Mutating an antibody Fv against the sulfur carrier protein ThiS

The target is the bacterial sulfur carrier protein ThiS: MIQVNGKDFEWEEDLTVQKLLEKKRYTYPKIIVKVNDHLIPKEEYELTPIHDGDDVKVIHLLAGG

The starting Fv, numbered sequentially along each chain, is: VH: QVQLQQSGSEMARPGASVKLPCKASGDSKGVLYLHWVKQRHGHGPEWIGNIYSELNYINYAEKFKNKVTLTVDRSSRTVYMHLSRLTSEDSAVYYCTRYSALYGSWYWGQGTSLTVSS VL: DILMTQTPLSLPVSLGDQASISCRSSQNLQTSSGINYLEWYLQRPGQSPKLLIYKASNRHSGVPDRFSGSGSGTDFTLKISRVEAEDLGIYYCFQGRFLPSTFGGGTKLEIK

Computed backbone of the complex, before any changes:
């Protein structure tokens, strides 16, 4: 079990940041992803593993002005 | 593998401003997530702040909020650290570093030695 | 800010000795998934810090096996089984779990 924005989400073998975003259907154009408070840049999403017990935050950045 | 290129030495007078470059090279494209570290001679390193260039997401340590501004030129893949109102306390080596979540570790530039003197 | 306390501040040795350096964090660096965001660096005079150990116990590529890291949570140790001349310099622990990331005050490994 992992946390995603403070809510339980079932962990699975070989879960990555990219797979999590696909499962959650996050489509917002500007997001910040943090795993255990570490920002994961977009170019690392596909190769960044999520381990059982991880705390994931997906933060949507609003457009300015 | 990403490499971080910094200038070797910079000189400035008290009261001036300086702009220190950190250029990312390698296979990564368009996205820069970089941190800056200050180390005065004879002292331990201090974290200054970071920038995630994709979204212009910037954080500063409280100590540096009124001293430092981070900017990015995406076309040259260069982050700039702007230091303002220089004093002798700003004389230090400044490192840029990159965190890799895949490896859980940091990569360091060679450092820029800034000397502020009259 | 997270305080990182290193002991000793200075560690005089003879070549071939074992060396042990402690680092204590004011907050827990271990995540719920078991990862310790603690690193060890060696800085030789005139050089940038070089990563030795990441995630508390993993040697960085090219680091000799005489270096080992241990500990979890708030208490961490770096050991050098047989000190060589190239190992002399200042060792820093570093926490990367919380912003601002912080370094220990350093431990100077030097010849007696």
């Amino acid at each position: 079990m992992i946390q995603v924005n403070g809510k339980d989400f079932e962990w699975e073998e070989d879960l990555t940041v990219q797979k999590l975003l696909e499962k959650k259907r996050y489509t917002y154009p500007k997001i910040i992803v943090k795993v255990n408070d570490h920002l994961i840049p977009k170019e690392e999403y596909e190769l960044t593993p999520i381990h059982d017990g991880d705390d994931v935050k997906v933060i949507h950045l609003l457009a300015g002005g | 593998q990403v490499q971080l290129q910094q200038s070797g030495s910079e000189m400035a007078r008290p009261g001036a401003s300086v702009k220190l470059p950190c250029k990312a090279s390698g296979d990564s494209k368009g996205v820069l997530y970089l941190h800056w570290v200050k180390q005065r001679h004879g002292h331990g390193p201090e974290w200054i702040g970071n920038i995630y260039s994709e979204l212009n997401y910037i954080n500063y340590a409280e100590k540096f909020k009124n001293k430092v501004t981070l900017t990015v030129d995406r076309s040259s893949r260069t982050v700039y650290m702007h230091l303002s109102r220089l004093t002798s306390e700003d004389s230090a080596v400044y490192y840029c570093t990159r965190y890799s979540a895949l490896y859980g570790s940091w990569y360091w530039g060679q450092g820029t030695s800034l000397t502020v003197s009259s | 800010d997270i305080l990182m306390t290193q002991t000793p501040l200075s560690l005089p040795v003879s070549l071939g000795d074992q060396a042990s350096i402690s680092c204590r964090s004011s907050q827990n660096l271990q995540t719920s998934s078991g990862i310790n965001y603690l690193e060890w660096y060696l800085q030789r005079p005139g050089q940038s810090p070089k990563l030795l150990i990441y995630k508390a116990s993993n040697r960085h590529s090219g680091v000799p096996d005489r270096f080992s890291g241990s500990g979890s949570g708030t208490d961490f140790t770096l050991k050098i089984s047989r000190v060589e001349a190239e190992d002399l310099g200042i060792y820093y622990c570093f926490q990367g779990r919380f912003l601002p990331s912080t370094f220990g005050g350093g431990t100077k490994l030097e010849i007696k």

Every structure and binding outcome here is a prediction from modelling, not a measurement.

Round 1 makes heavy-chain Leu102Tyr and Tyr103Leu. Which is predicted to bind more tightly, this variant or the starting baseline? Neither; they look equivalent, and the baseline stands. In CDR-H3, tyrosine at 102 rests against target Leu47 just as leucine does, while neither residue at 103 keeps a steady hold on ThiS.

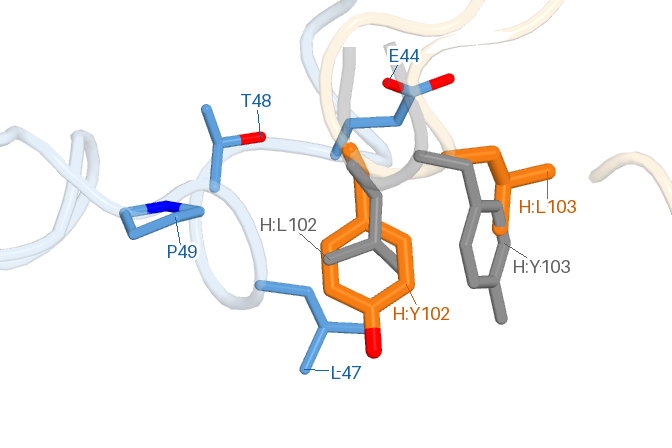
Heavy-chain Leu102Tyr and Tyr103Leu, old side chains gray and new ones orange, with target Glu44, Leu47, Thr48 and Pro49 in blue. In every panel, a dashed line is a polar contact in that particular model; some don't hold up in repeat predictions, and the text doesn't count them.

Is predicted binding up, down or flat after round 2's heavy-chain Gly30Thr, Leu55Phe and Ser100Asn and light-chain Leu99Glu? Up, and all four enter the baseline. Heavy-chain Thr30 hydrogen-bonds to target Glu43 through both backbone and side chain, and its CDR-H1 neighbours join in, although heavy-chain Arg98 loses its salt bridge to that glutamate. Light-chain Glu99 pairs with target Lys34, where leucine has no lasting contact. Heavy-chain Phe55 covers much the same patch as leucine, and Asn100 finds no steady partner. The new polar contacts plausibly explain the gain, but no mutation is isolated.

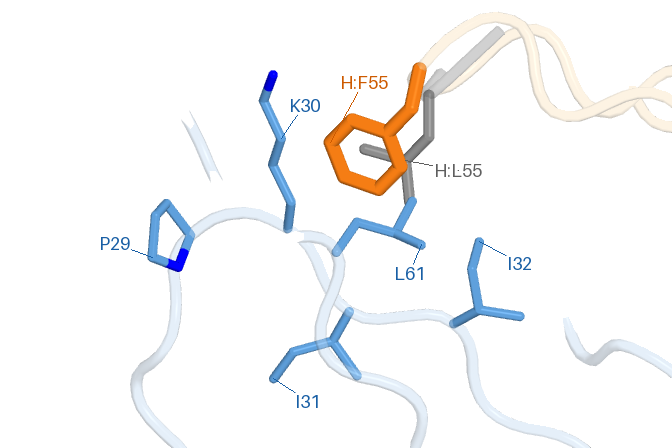
Heavy-chain Leu55Phe with target Pro29, Lys30, Ile31, Ile32 and Leu61.

Would the Fv be expected to bind better or worse after heavy-chain Tyr99Phe in round 3? Neither; it should be similar, so the baseline is unchanged. Either ring lies against target His38, suggesting that this CDR-H3 hydroxyl contributes little.

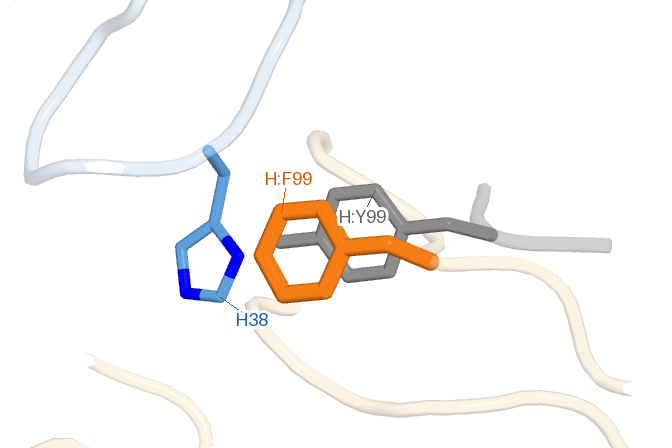
Heavy-chain Tyr99Phe with target His38.

Round 4 combines heavy-chain Tyr57Leu and Arg98Tyr with light-chain Ser32Ala and Ser33Thr. Is this favourable for binding? No, it is predicted to be strongly unfavourable and is dropped. In the baseline, heavy-chain Tyr57 covers target Ile32 and Leu39, heavy-chain Arg98 pairs with target Glu44, and the light-chain serines sit by target Gly53. The variant cannot be placed reliably, so blaming the lost ring or charge remains a guess.

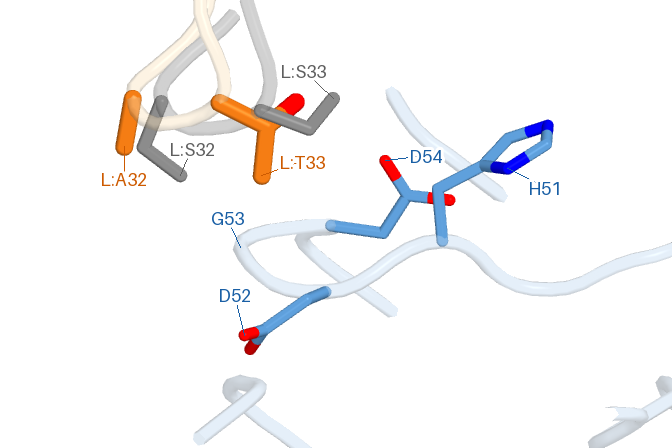
Light-chain Ser32Ala and Ser33Thr, laid onto the earlier design's pose, with target His51, Asp52, Gly53 and Asp54.

Compare round 5's heavy-chain Phe55Pro and light-chain Thr31Ser, Ser32Ala and Gly96Phe with the baseline: which design is predicted to bind more tightly? The baseline, by far, and it stays. Its heavy-chain Phe55 meets target Lys30, Ile32 and Leu61, its light-chain Gly96 backbone bonds to target His38, and the two CDR-L1 residues only graze ThiS. Proline might distort CDR-H2, but the variant's placement is too uncertain to show a cause.

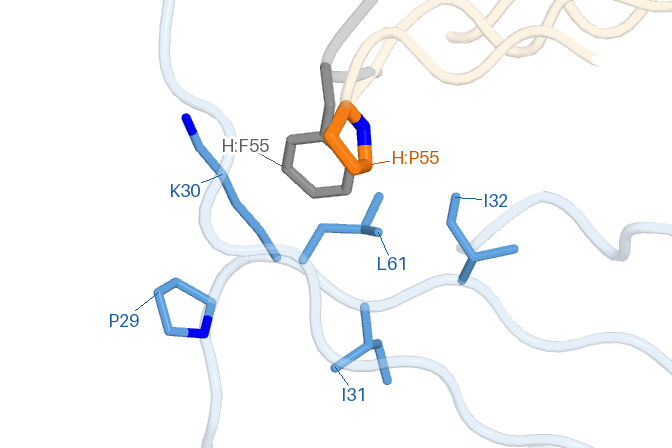
Heavy-chain Phe55Pro with target Lys30, Ile32 and Leu61.

Up, down or flat: predicted binding after heavy-chain Thr30Ser and Phe55Leu in round 6? Down, so neither is kept. Serine retains the hydroxyl that threonine offers target Glu43 but lacks its methyl, and leucine brings less surface to target Lys30, Ile32 and Leu61. Either reduction could matter; modelling gives no dependable arrangement to check.

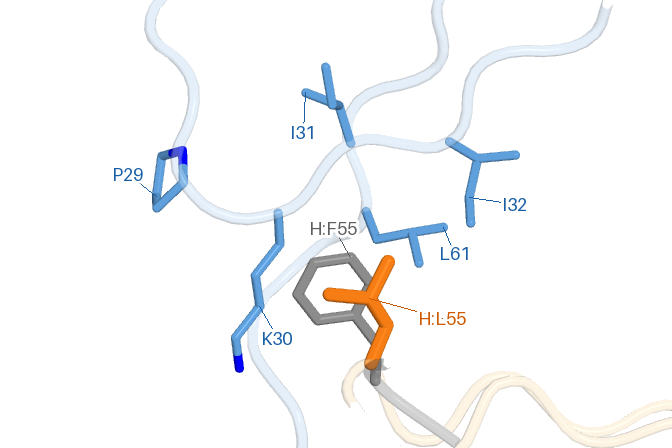
Heavy-chain Phe55Leu with target Lys30, Ile32 and Leu61.

Would binding be better or worse after round 7's light-chain Gly96Ser and Ser101Tyr? Better, by prediction, and both join the baseline. In CDR-L3, Ser96 keeps the backbone hydrogen bond to target His38 and adds another from its hydroxyl. Light-chain Tyr101 bonds to the backbone of target Asp37, apparently beyond the shorter serine's reach. Either addition may contribute.

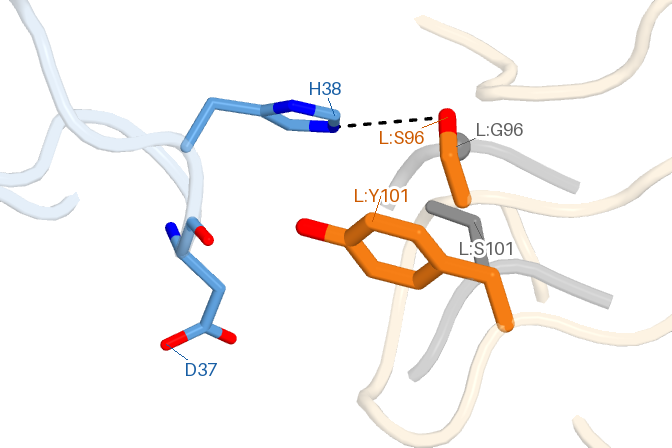
Light-chain Gly96Ser and Ser101Tyr with target Asp37 and His38.

Are heavy-chain Tyr99Phe and Leu102Tyr, paired in round 8, favourable for predicted binding? Yes, and both carry forward. Heavy-chain Phe99 stays against target His38. Where leucine only brushes ThiS, heavy-chain Tyr102 settles among target Val35, His38, Ile40 and Thr48, hydrogen-bonding to His51, Asp54 and the Pro49 backbone. A ring tipped with a hydroxyl suits such a partly greasy, partly polar pocket.

Heavy-chain Asn100 and Tyr103 also engage, while heavy-chain Arg98 loses its salt bridge to target Glu44 and light-chain Ser96 its side-chain bond. Both mutations appear in earlier neutral rounds, so the benefit probably depends on their pairing or on the changes accumulated around them.

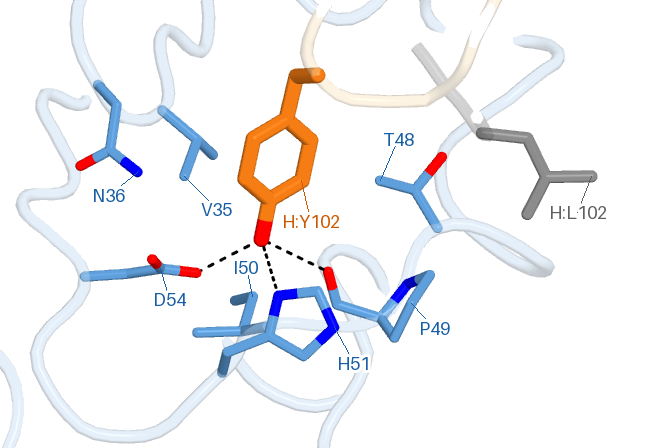
Heavy-chain Leu102Tyr, the old binder laid onto the new pose, with target Val35, Thr48, Pro49, His51 and Asp54.

Round 9 makes heavy-chain Tyr33Trp and light-chain Ser96Tyr. Is the variant or the baseline predicted to bind more tightly? The baseline, which is retained. Heavy-chain Trp33 still touches target Leu39 and Pro41, and light-chain Tyr96 keeps the backbone bond to target His38. However, heavy-chain Asn100 loses its bond to the target Leu39 backbone, and heavy-chain Tyr102 parts from target Val35 and His38. The added bulk may unsettle CDR-H3.

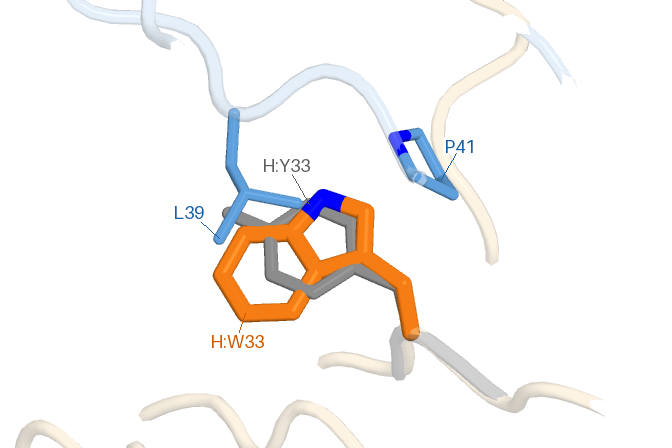
Heavy-chain Tyr33Trp with target Leu39 and Pro41.

Does predicted binding rise, fall or hold after heavy-chain Tyr52Phe and Tyr102Arg in round 10? It falls sharply, and both are discarded. Heavy-chain Phe52 lacks the hydroxyl that bonds to the backbone of target Lys42. Heavy-chain Arg102 leaves the tyrosine's pocket for target Leu47, and the Fv shifts on ThiS. Both losses plausibly hurt, though their shares cannot be separated.

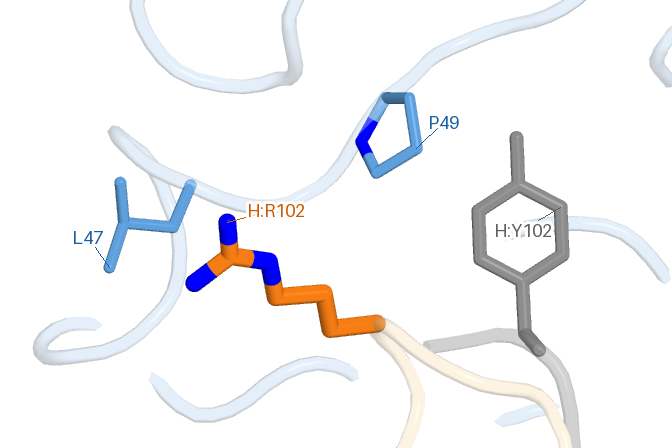
Heavy-chain Tyr102Arg, the old binder laid onto the new pose, with target Leu47 and Pro49.

Would the Fv be expected to bind more or less tightly after light-chain His60Tyr in round 11? Neither; it should be similar, and the baseline keeps histidine. This CDR-L2 position has no persistent contact with ThiS in either form, which probably explains the indifference.

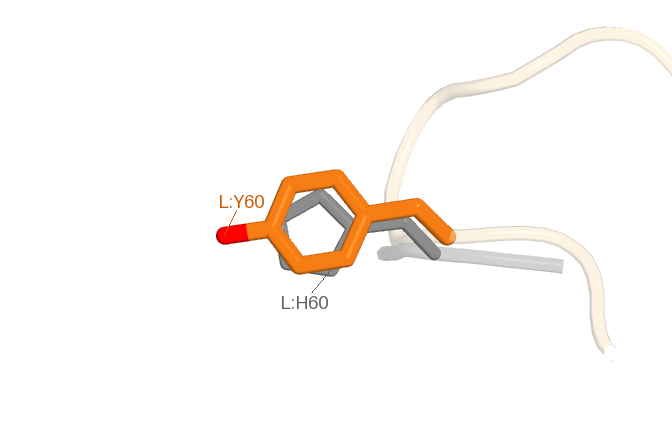
Light-chain His60Tyr, with no target residue near enough to draw.

Is round 12's combination of heavy-chain Asn100Thr and Tyr103Trp favourable? No, predicted binding weakens, and it is set aside. In the baseline, the asparagine bonds to the backbone of target Leu39, and the tyrosine lies against target Ile40, Pro41 and Glu44. Neither replacement holds a steady contact. Threonine may be too short, or tryptophan too large, for this fit.

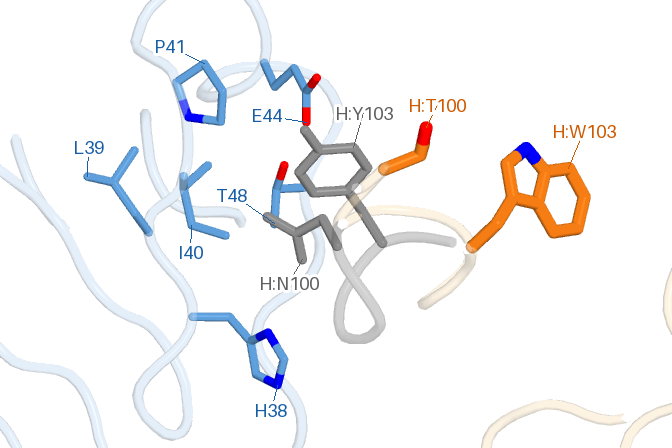
Heavy-chain Asn100Thr and Tyr103Trp with target Leu39, Ile40, Pro41 and Glu44.

Set round 13's heavy-chain Thr30Tyr and Asn100Met beside the baseline: which design is expected to bind more tightly? The baseline, so it remains. Heavy-chain Tyr30 only skims target Glu43, forfeiting threonine's hydrogen bonds. Methionine gives up asparagine's bond to the target Leu39 backbone, and heavy-chain Tyr103 slips off target Ile40 and Pro41. Compact polar side chains seem better suited here.

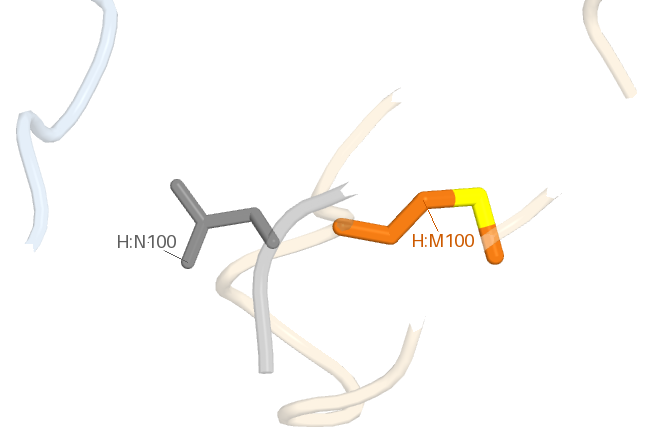
Heavy-chain Asn100Met, the old binder laid onto the new pose, with no target residue near enough to draw.

Up, down or flat: predicted binding after heavy-chain Asn59Arg in round 14? Flat, and the mutation is not adopted. Asparagine in CDR-H2 grazes target Lys34, whereas arginine puts a like charge beside it. Heavy-chain Tyr57 gains a hydrogen bond to that lysine, perhaps offsetting the repulsion.

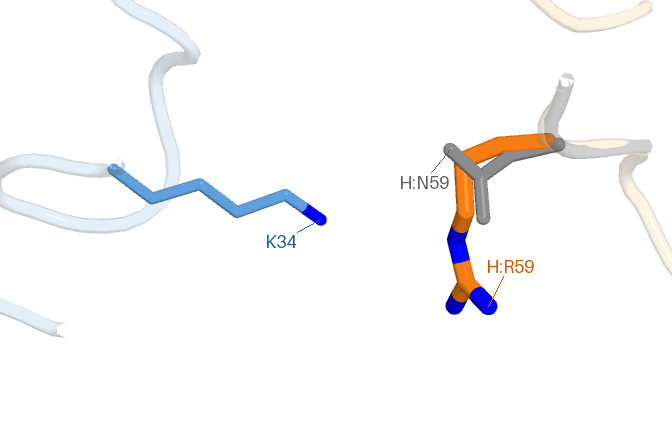
Heavy-chain Asn59Arg with target Lys34.

Would the Fv bind better or worse with round 15's heavy-chain Phe99His? About the same, by prediction, so phenylalanine stays. Histidine makes only glancing contact with target His38, but heavy-chain Asn100 and Ala101 now rest against that residue and may compensate.

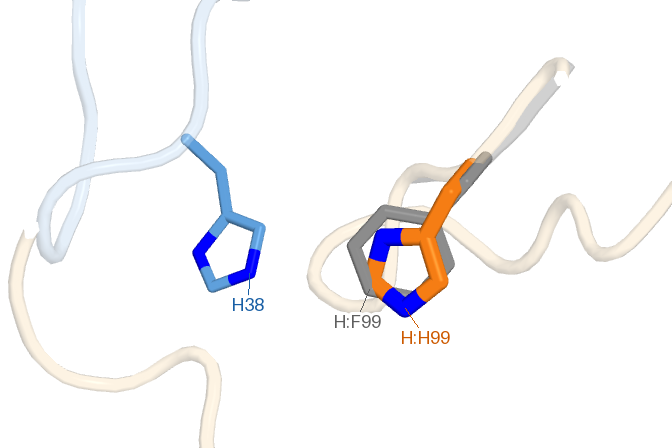
Heavy-chain Phe99His with target His38.

Do heavy-chain Lys29Asn and Tyr102Asn, in round 16, favour binding? No, they are predicted to be unfavourable and are dropped. Replacing the lysine removes a salt bridge to target Glu44. Heavy-chain Asn102 scarcely reaches target Ile40 and Thr48 and makes none of tyrosine's hydrogen bonds. Polarity without reach seems insufficient in this pocket, though the lost charge may also matter.

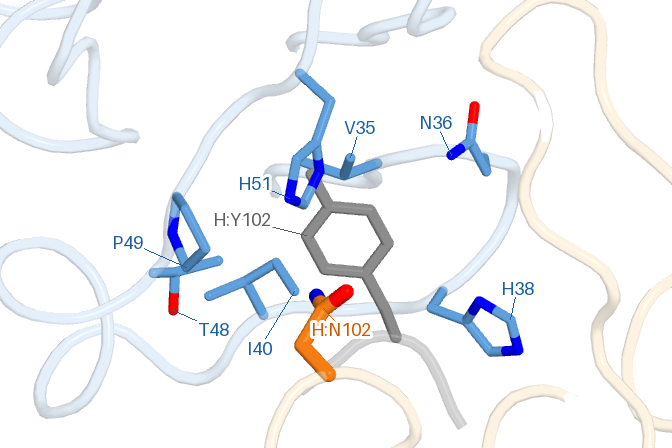
Heavy-chain Tyr102Asn with target Val35, His38, Ile40, Thr48 and His51.

Which is predicted to bind more tightly, the baseline or round 17's variant with heavy-chain Tyr33Arg and light-chain Ser96Thr? The baseline, by a wide margin, and it stands. Heavy-chain Arg33 keeps target Pro41 but loses Leu39, and nearby CDR-H1 residues lose contacts with target Glu43 and Glu44. Light-chain Thr96 still bonds to target His38, so placing a charge on a hydrophobic patch is the likelier, though unproven, cause.

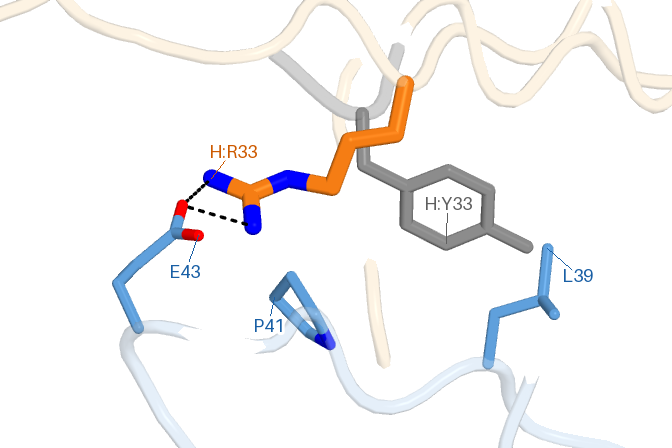
Heavy-chain Tyr33Arg with target Leu39, Pro41 and Glu43.

Is predicted binding up, down or flat after heavy-chain Tyr103Leu in round 18? Up, and this becomes the baseline. Leucine keeps target Ile40 and Glu44 and trades Pro41 for Thr48. Elsewhere, light-chain Arg97 gains a salt bridge to target Asp55, while light-chain Ser33 loses a hydrogen bond to target Asp54. The same leucine finds no steady contact in round 1, so it probably helps only once CDR-H3 sits against this surface.

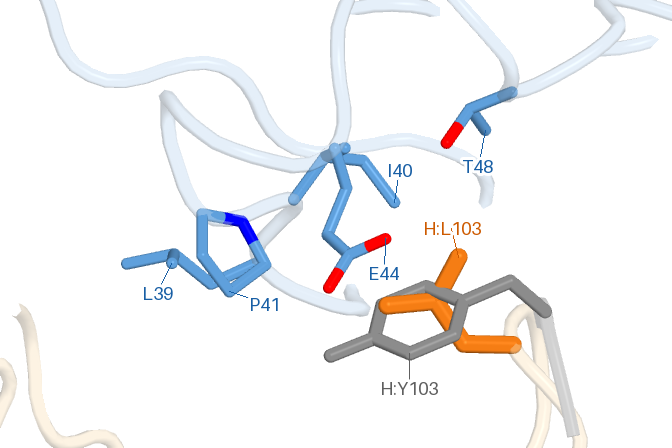
Heavy-chain Tyr103Leu with target Ile40, Pro41, Glu44 and Thr48.

The best design overall comes from round 18 and is predicted to bind far better than the start. It carries heavy-chain Gly30Thr, Leu55Phe, Tyr99Phe, Ser100Asn, Leu102Tyr and Tyr103Leu, with light-chain Gly96Ser, Leu99Glu and Ser101Tyr.

Its sequence is: VH: QVQLQQSGSEMARPGASVKLPCKASGDSKTVLYLHWVKQRHGHGPEWIGNIYSEFNYINYAEKFKNKVTLTVDRSSRTVYMHLSRLTSEDSAVYYCTRFNAYLGSWYWGQGTSLTVSS VL: DILMTQTPLSLPVSLGDQASISCRSSQNLQTSSGINYLEWYLQRPGQSPKLLIYKASNRHSGVPDRFSGSGSGTDFTLKISRVEAEDLGIYYCFQSRFEPYTFGGGTKLEIK

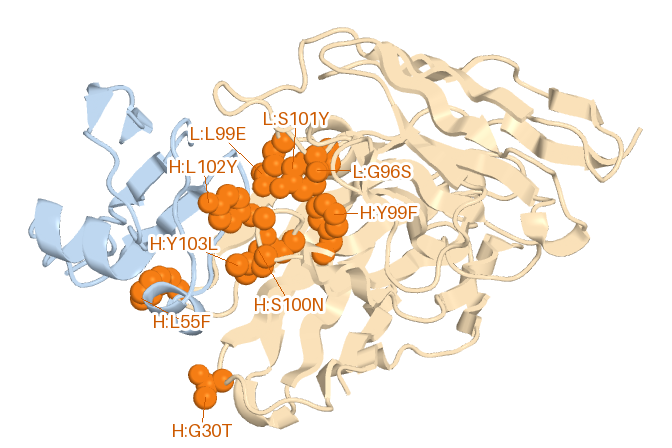
The final complex, target pale blue and binder pale orange, with side chains that differ from the start as orange spheres.

Against ThiS, the predictions favour a closely fitted CDR-H3: heavy-chain Tyr102 in the pocket reaching target His51 and Asp54, heavy-chain Asn100 bonding to the target Leu39 backbone, and heavy-chain Leu103 against target Ile40. They also favour aromatic heavy-chain Tyr33, Tyr52, Phe55 and Tyr57 over the hydrophobic surface of target Ile32, Leu39, Pro41 and Leu61. Polar partners complete the interface: heavy-chain Lys29, Thr30 and Glu54 for target Glu44, Glu43 and Lys42, and light-chain Ser96, Glu99 and Tyr101 for target His38, Lys34 and Asp37.

Heavy-chain position 99 tolerates several rings. The changes to avoid, though each is tested only in combination, are arginine or tryptophan at heavy-chain 33, proline at 55, arginine or asparagine at 102, tryptophan at 103, and replacements that sacrifice the hydrogen bonds at 30, 52 or 100.